Client: Which surface does my minibinder cover on this bacterial acyl-CoA dehydrogenase?

Target: MSFTADIKPLFREEDRSAMDFAFDLWSYDDVKTNAALILERVADGTMPCDETWGDDKLQRLRTWIADGCPP

Starting binder: MKEKLEKIKEKLEKMLEELKKNGEVNHKKEFSKIIKELKKMLEVDKSLPAFDFGLLGSQLKYLADYKKGGSIERAIERIKIAIEILEEIIAQQ

Backbone model:
Amino acid sequence: MSFTADIKPLFREEDRSAMDFAFDLWSYDDVKTNAALILERVADGTMPCDETWGDDKLQRLRTWIADGCPP
Amino acid sequence: MKEKLEKIKEKLEKMLEELKKNGEVNHKKEFSKIIKELKKMLEVDKSLPAFDFGLLGSQLKYLADYKKGGSIERAIERIKIAIEILEEIIAQQ
């Protein structure tokens, strides 16, 4: 499992743009540094604003974090 | 910084009440102003939580573009979430 192939595609370009003044959802370093917070907010429905992540997306992010956030 | 954040929270609380009463909020300029204030705060104080500010900003951008695909119930949910994020930021200060 890799960030580029498996995690980055979970974030839409509009998701990236929404946070870009402070945070880049397509940056490996930004996402790795904040991985637990991101998981919390996609799991509780805070992000994205227009839909809710399903179990498949949540489990992929959880697995990536459990694997040590491989690039 | 805390005083500015509390003033922003008061504005959001008023907007939430208007949304609940009237069923529509057209505050695009006001949400855009708040986003600009948040950007300036991050430029001045790098210790502020960048992820939480980005997350807050994303809610405000969604609310500014509400008519594009939001329901009134989703707009109420999003402004409540924005207030909660802001409360967490304030508590860290």

Consultant: It covers a patch of helices and loops. The target's A18, M19, F21, A22 and F23 offer nonpolar surface, L37, I38 and R41 line a helix, and the loop from G45 to D50 exposes backbone. Binder helix 3 lies across the patch, flanked by helices 2 and 4. All structures and binding outcomes here are computed predictions, with no assay behind them.

Client: How does the mutant with S58G and K61L, both in helix 3, fare?

Consultant: It ranks far worse than the start. K61 forms a salt bridge with target D20 and hydrogen bonds to the backbone of target S17 and A18, which leucine cannot do. Glycine gives up most of serine's packing on target A18 and may loosen the helix. Either substitution could be responsible.

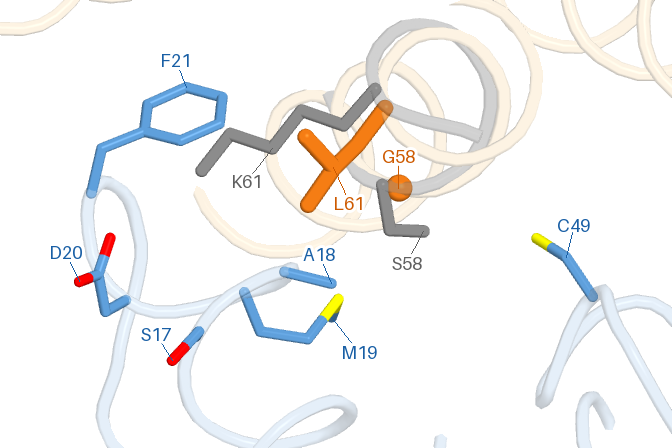
K61L and S58G near target S17, A18 and D20, with old side chains gray, new ones orange and target residues blue. Here and below, any dashes link polar atoms that lie close in one sampled model; the text counts only contacts that most of the models share.

Client: What about F53I and Y62L in helix 3, with R78N in helix 4?

Consultant: This mutant scores below the start. I53 gains packing on target F21, and L62 keeps tyrosine's contact with target C49. However, N78 loses arginine's hydrogen bonds to the target's G45 and T46 backbone, and binder Q59 loses its bond to that loop too.

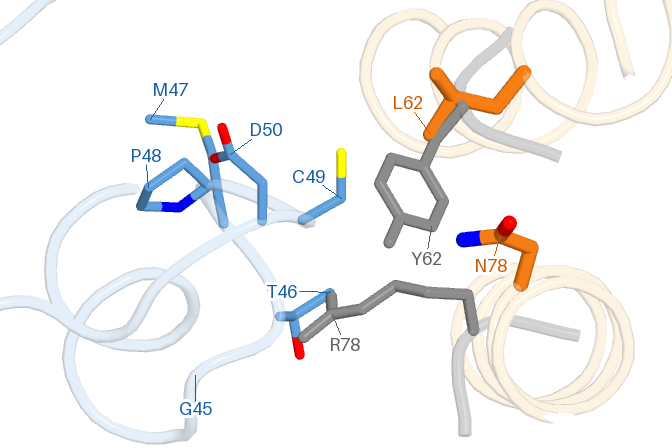
R78N and Y62L beside the target loop from G45 to D50.

Client: And Q59E in helix 3 with I81V in helix 4?

Consultant: Predicted binding is reduced. Q59 hydrogen bonds to the target's T46 backbone; glutamate does not, perhaps because it lacks an amide donor. Binder R78 also lets go of target G45. Position 81 only grazes target T46 with either residue, so I suspect Q59E.

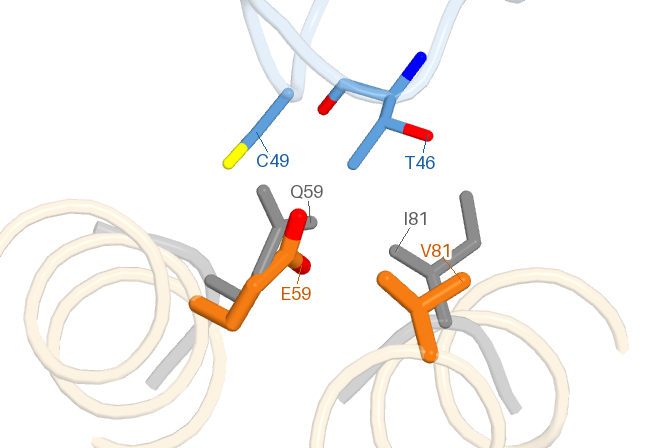
Q59E and I81V with target T46 and C49.

Client: What happens with G54D in helix 3 plus R78Y?

Consultant: The pair is predicted to be severely damaging, and no reliable complex emerges. G54 lies near target A18, M19, F21 and A22, where a charged side chain may not fit. Tyrosine also removes the arginine that bonds to the target loop, so the blame is uncertain.

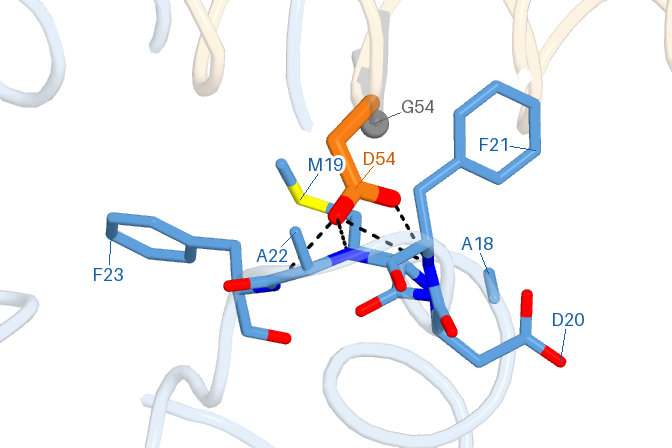
G54D facing the target stretch from A18 to F23.

Client: How about I85K, in helix 4?

Consultant: It is a much poorer predicted binder, with no trustworthy placement on the target. I85 only brushes target T46, which hardly explains that. Lysine might disturb the binder's own packing or be repelled by target R41.

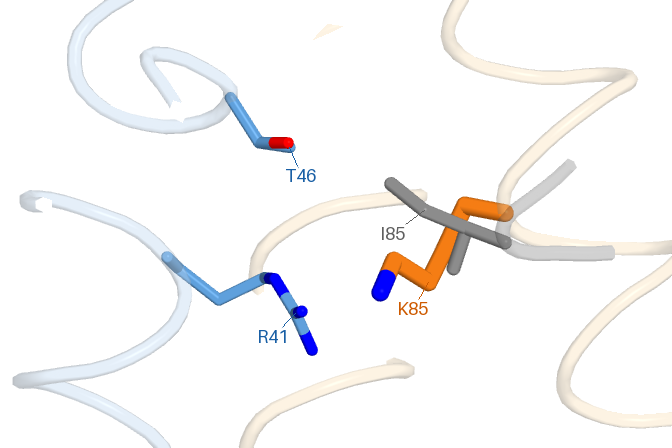
I85K near target R41 and T46.

Client: What does R78N do alone?

Consultant: It ranks worse than the start. The hydrogen bonds to the target's G45 and T46 backbone disappear, and packing on target C49 fades. Asparagine is presumably too short to reach the loop, so this substitution could account for the earlier triple mutant's decline.

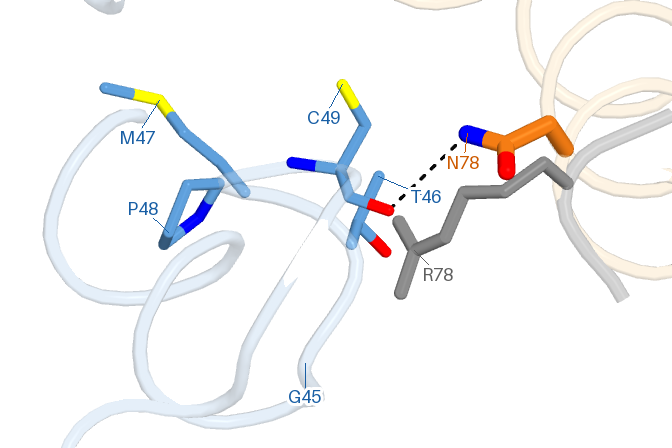
R78N opposite target G45, T46 and C49.

Client: And L55H, in helix 3?

Consultant: Predicted binding is greatly reduced, and the binder has no dependable position. Leucine nestles against target R41, T46 and M47. A flat, polar imidazole probably suits that spot poorly.

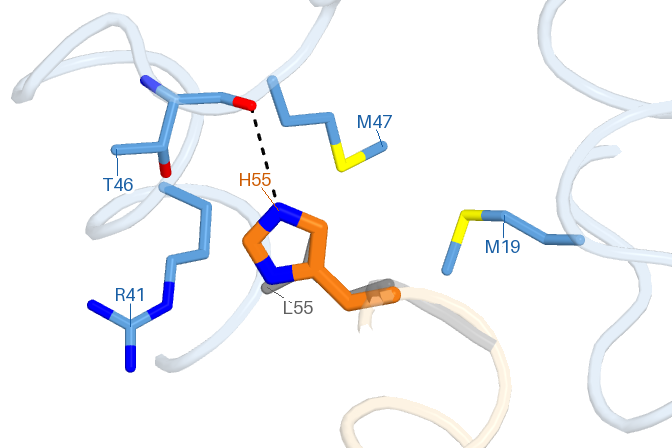
L55H among target M19, R41, T46 and M47.

Client: What about A50V, early in helix 3?

Consultant: It is predicted to be tolerated, ranking about level with the start, which remains the running best. Valine packs on target A22, which alanine only skims. But binder L42 loses that same residue and binder F51 loses target M47, so the changes may cancel.

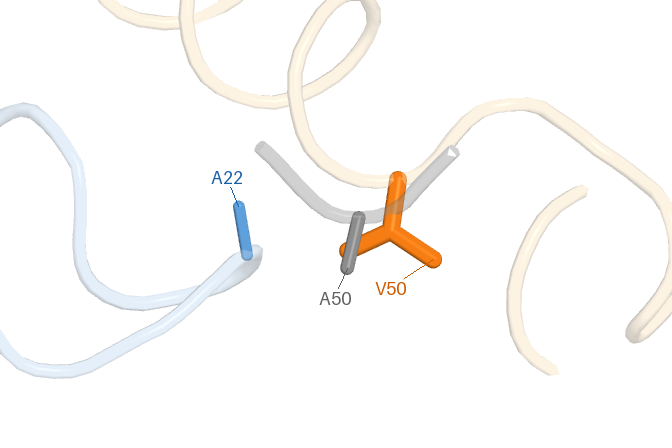
A50V next to target A22.

Client: How do S58E and Y62F do together?

Consultant: This mutant is a better predicted binder and becomes the running best. Glutamate keeps serine's packing on target A18 and extends to target C49, though it nears the like charge of target D15. F62 packs on target C49 as tyrosine does. The extra reach may help, but neither substitution is isolated.

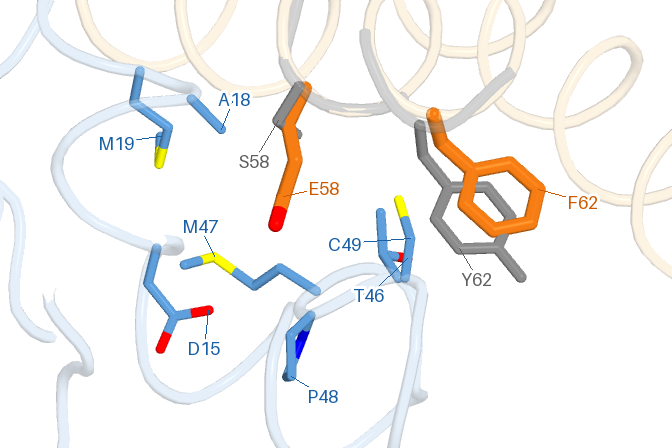
S58E and Y62F with target D15, A18 and C49.

Client: On that background, what about L42K in helix 2, with F53Y and R78Q?

Consultant: It scores below the running best. K42 keeps leucine's contact with target A22 but loses target F21, while position 53 remains marginal. Q78 drops the hydrogen bonds to the target loop, as asparagine does, and a new bond from binder E58 to the target's C49 backbone apparently cannot compensate.

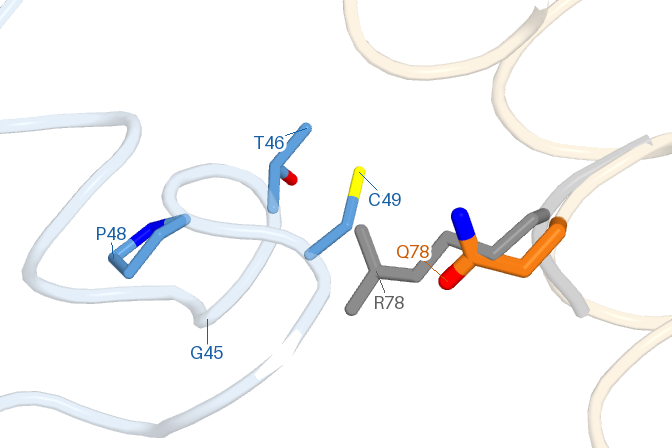
R78Q beside target G45, T46 and C49.

Client: And A50N, G57Q and E58I, all in helix 3?

Consultant: The mutant ranks worse. Unlike glycine, Q57 hydrogen bonds to target A18 and D20, and I58 adds packing on target M19 and M47, while N50 makes little contact. Yet binder F51 and L55 both lose target M47, and binder L42 loses target A22. The new contacts may come at the expense of established ones.

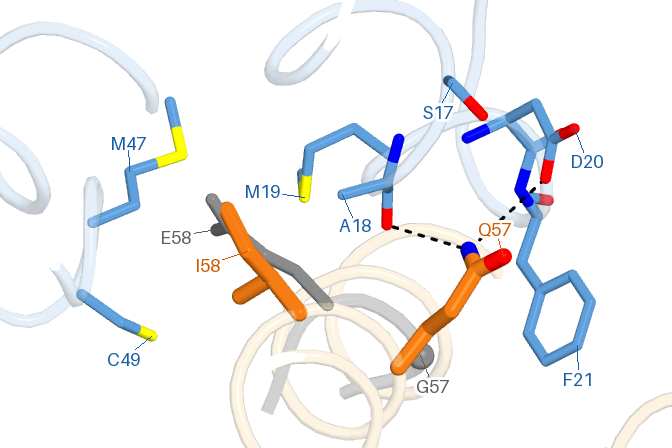
E58I and G57Q near target A18, M19, D20 and M47.

Client: What if A50V is paired with E58D?

Consultant: Predicted binding is reduced. V50 packs on target A22 and F23, but the shorter aspartate keeps target A18 without reaching C49, and binder F51 loses target M19. Since A50V alone is neutral in the starting design, E58D is the likelier cause.

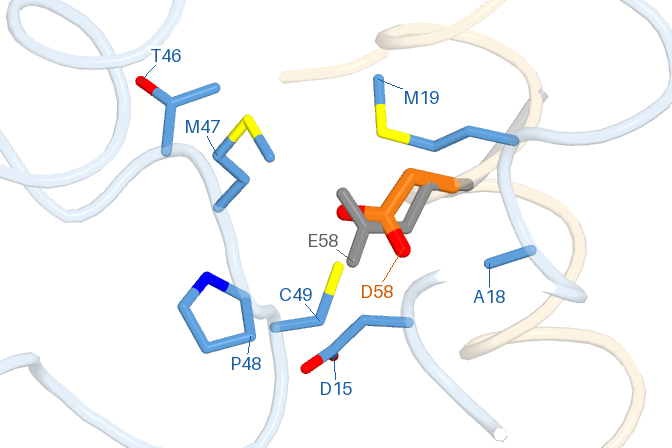
E58D with target D15, A18, M19 and C49.

Client: And E58Q by itself?

Consultant: It is predicted to be advantageous and is carried forward as the running best. Glutamine hydrogen bonds to the target's D15 backbone and packs on target A18 and M19, giving up C49. It plausibly helps by keeping glutamate's length while removing the repulsion from target D15.

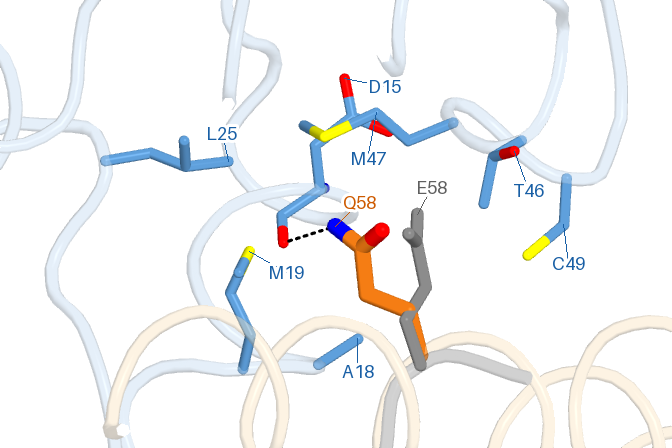
E58Q near target D15, A18 and M19.

Client: What does F53L do?

Consultant: Predicted binding is essentially unchanged, so the running best keeps F53. Both side chains sit at the fringe of target F21 and A22. Binder I35 and L42 lose packing on target F21 without evident cost.

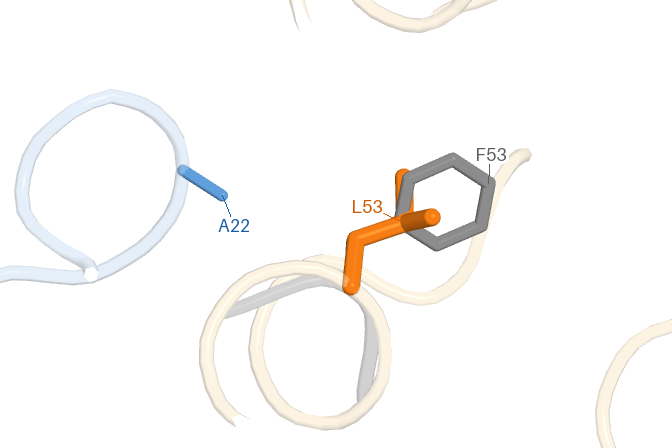
F53L beside target A22.

Client: How about K33I in helix 2, Q58W, and G70M in a loop?

Consultant: This mutant scores above the running best and replaces it. Tryptophan trades glutamine's hydrogen bond for broad packing on target D15, A18, M19, L25, M47, P48 and C49, seemingly filling a hollow between the two target segments. Positions 33 and 70 make no lasting target contact before or after. Q58W is thus the likely contributor, though the others could act through the binder's fold.

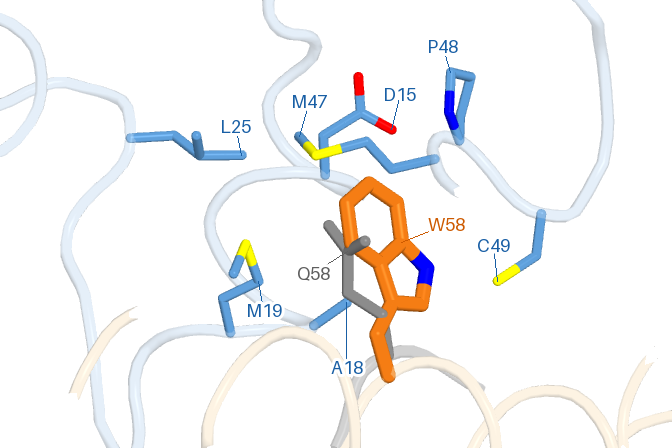
Q58W among target D15, A18, M19, L25, M47, P48 and C49.

Client: What about F51P and K61F in helix 3, with I85V?

Consultant: It ranks far worse, with no credible complex. F51 packs on target M19, F23, N34, L37, I38, R41 and M47; proline removes that ring and may distort the helix. K61F also removes the group that bonds to the target's A18 backbone, and I85V trims a side chain near target T46. F51P is my main suspect, but they all change together.

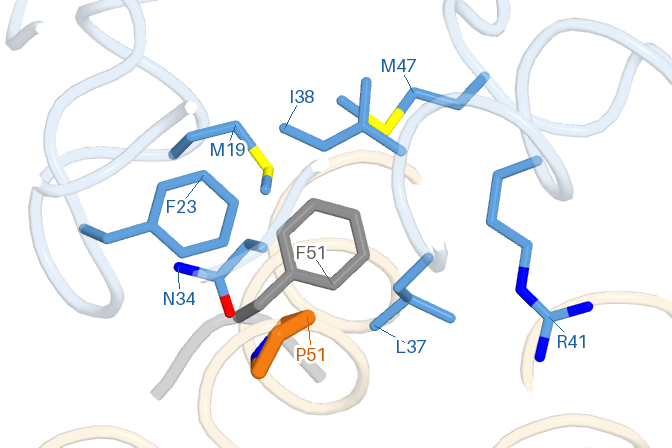
F51P with target M19, F23, N34, L37, I38, R41 and M47.

Client: And F53L with L55S, plus E84Y in helix 4?

Consultant: The combination is predicted to be very damaging. Small, polar serine loses leucine's packing on target R41, T46 and M47, and binder R78 loses a hydrogen bond to target C49. Y84 merely grazes target R41, where glutamate has no steady contact. With F53L tolerated earlier, L55S seems most responsible, echoing L55H.

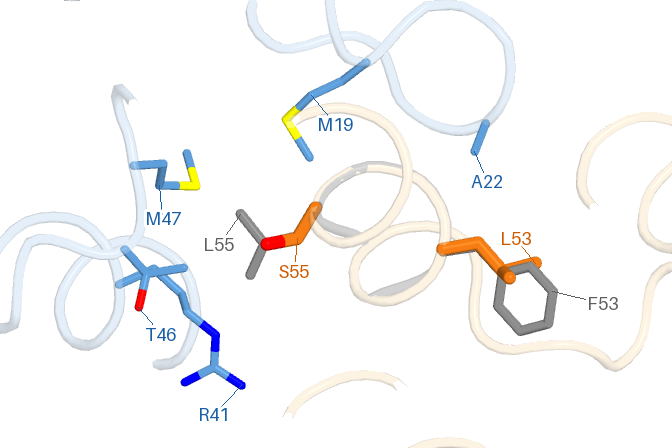
L55S and F53L near target A22, R41, T46 and M47.

Client: Which design is best overall?

Consultant: The one carrying K33I, S58W, Y62F and G70M. It ranks far better than the start, and its interface is confidently predicted.

Final binder: MKEKLEKIKEKLEKMLEELKKNGEVNHKKEFSIIIKELKKMLEVDKSLPAFDFGLLGWQLKFLADYKKGMSIERAIERIKIAIEILEEIIAQQ

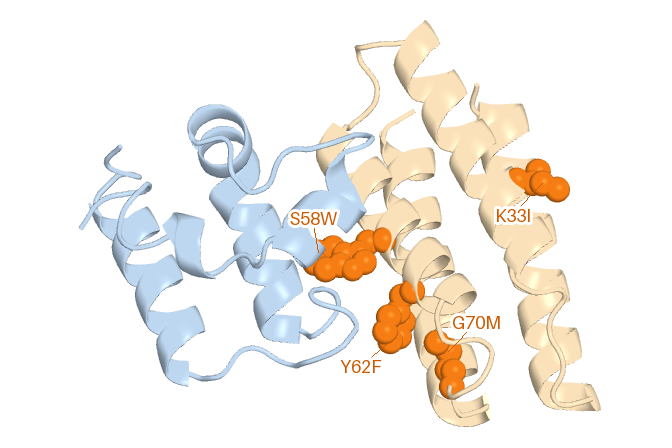
The final complex, with the target pale blue, the binder pale orange and side chains differing from the start as orange spheres.

Client: So what does this target want from a binder?

Consultant: The predictions favor a nonpolar center on helix 3: an aromatic F51 against target M19, F23 and the L37 helix, an aliphatic L55 on target T46 and M47, and a large W58 spanning target A18 to C49. At position 58, neutral glutamine also outranks glutamate. Binder L42 covers target F21 and A22, and binder F62 covers target C49 and D50.

Around that center, they favor long hydrogen bond donors aimed at target backbone: binder Q59, R74 and R78 for the G45 to C49 loop, and binder K61 for target A18. Positions 50 and 53 tolerate the modest nonpolar swaps made singly.

They argue against polar residues at 55, shortening R78 and lysine at 85. Less certainly, since those substitutions come in combinations, avoid proline at 51, acids at 54 or 59, and glycine or aspartate at 58.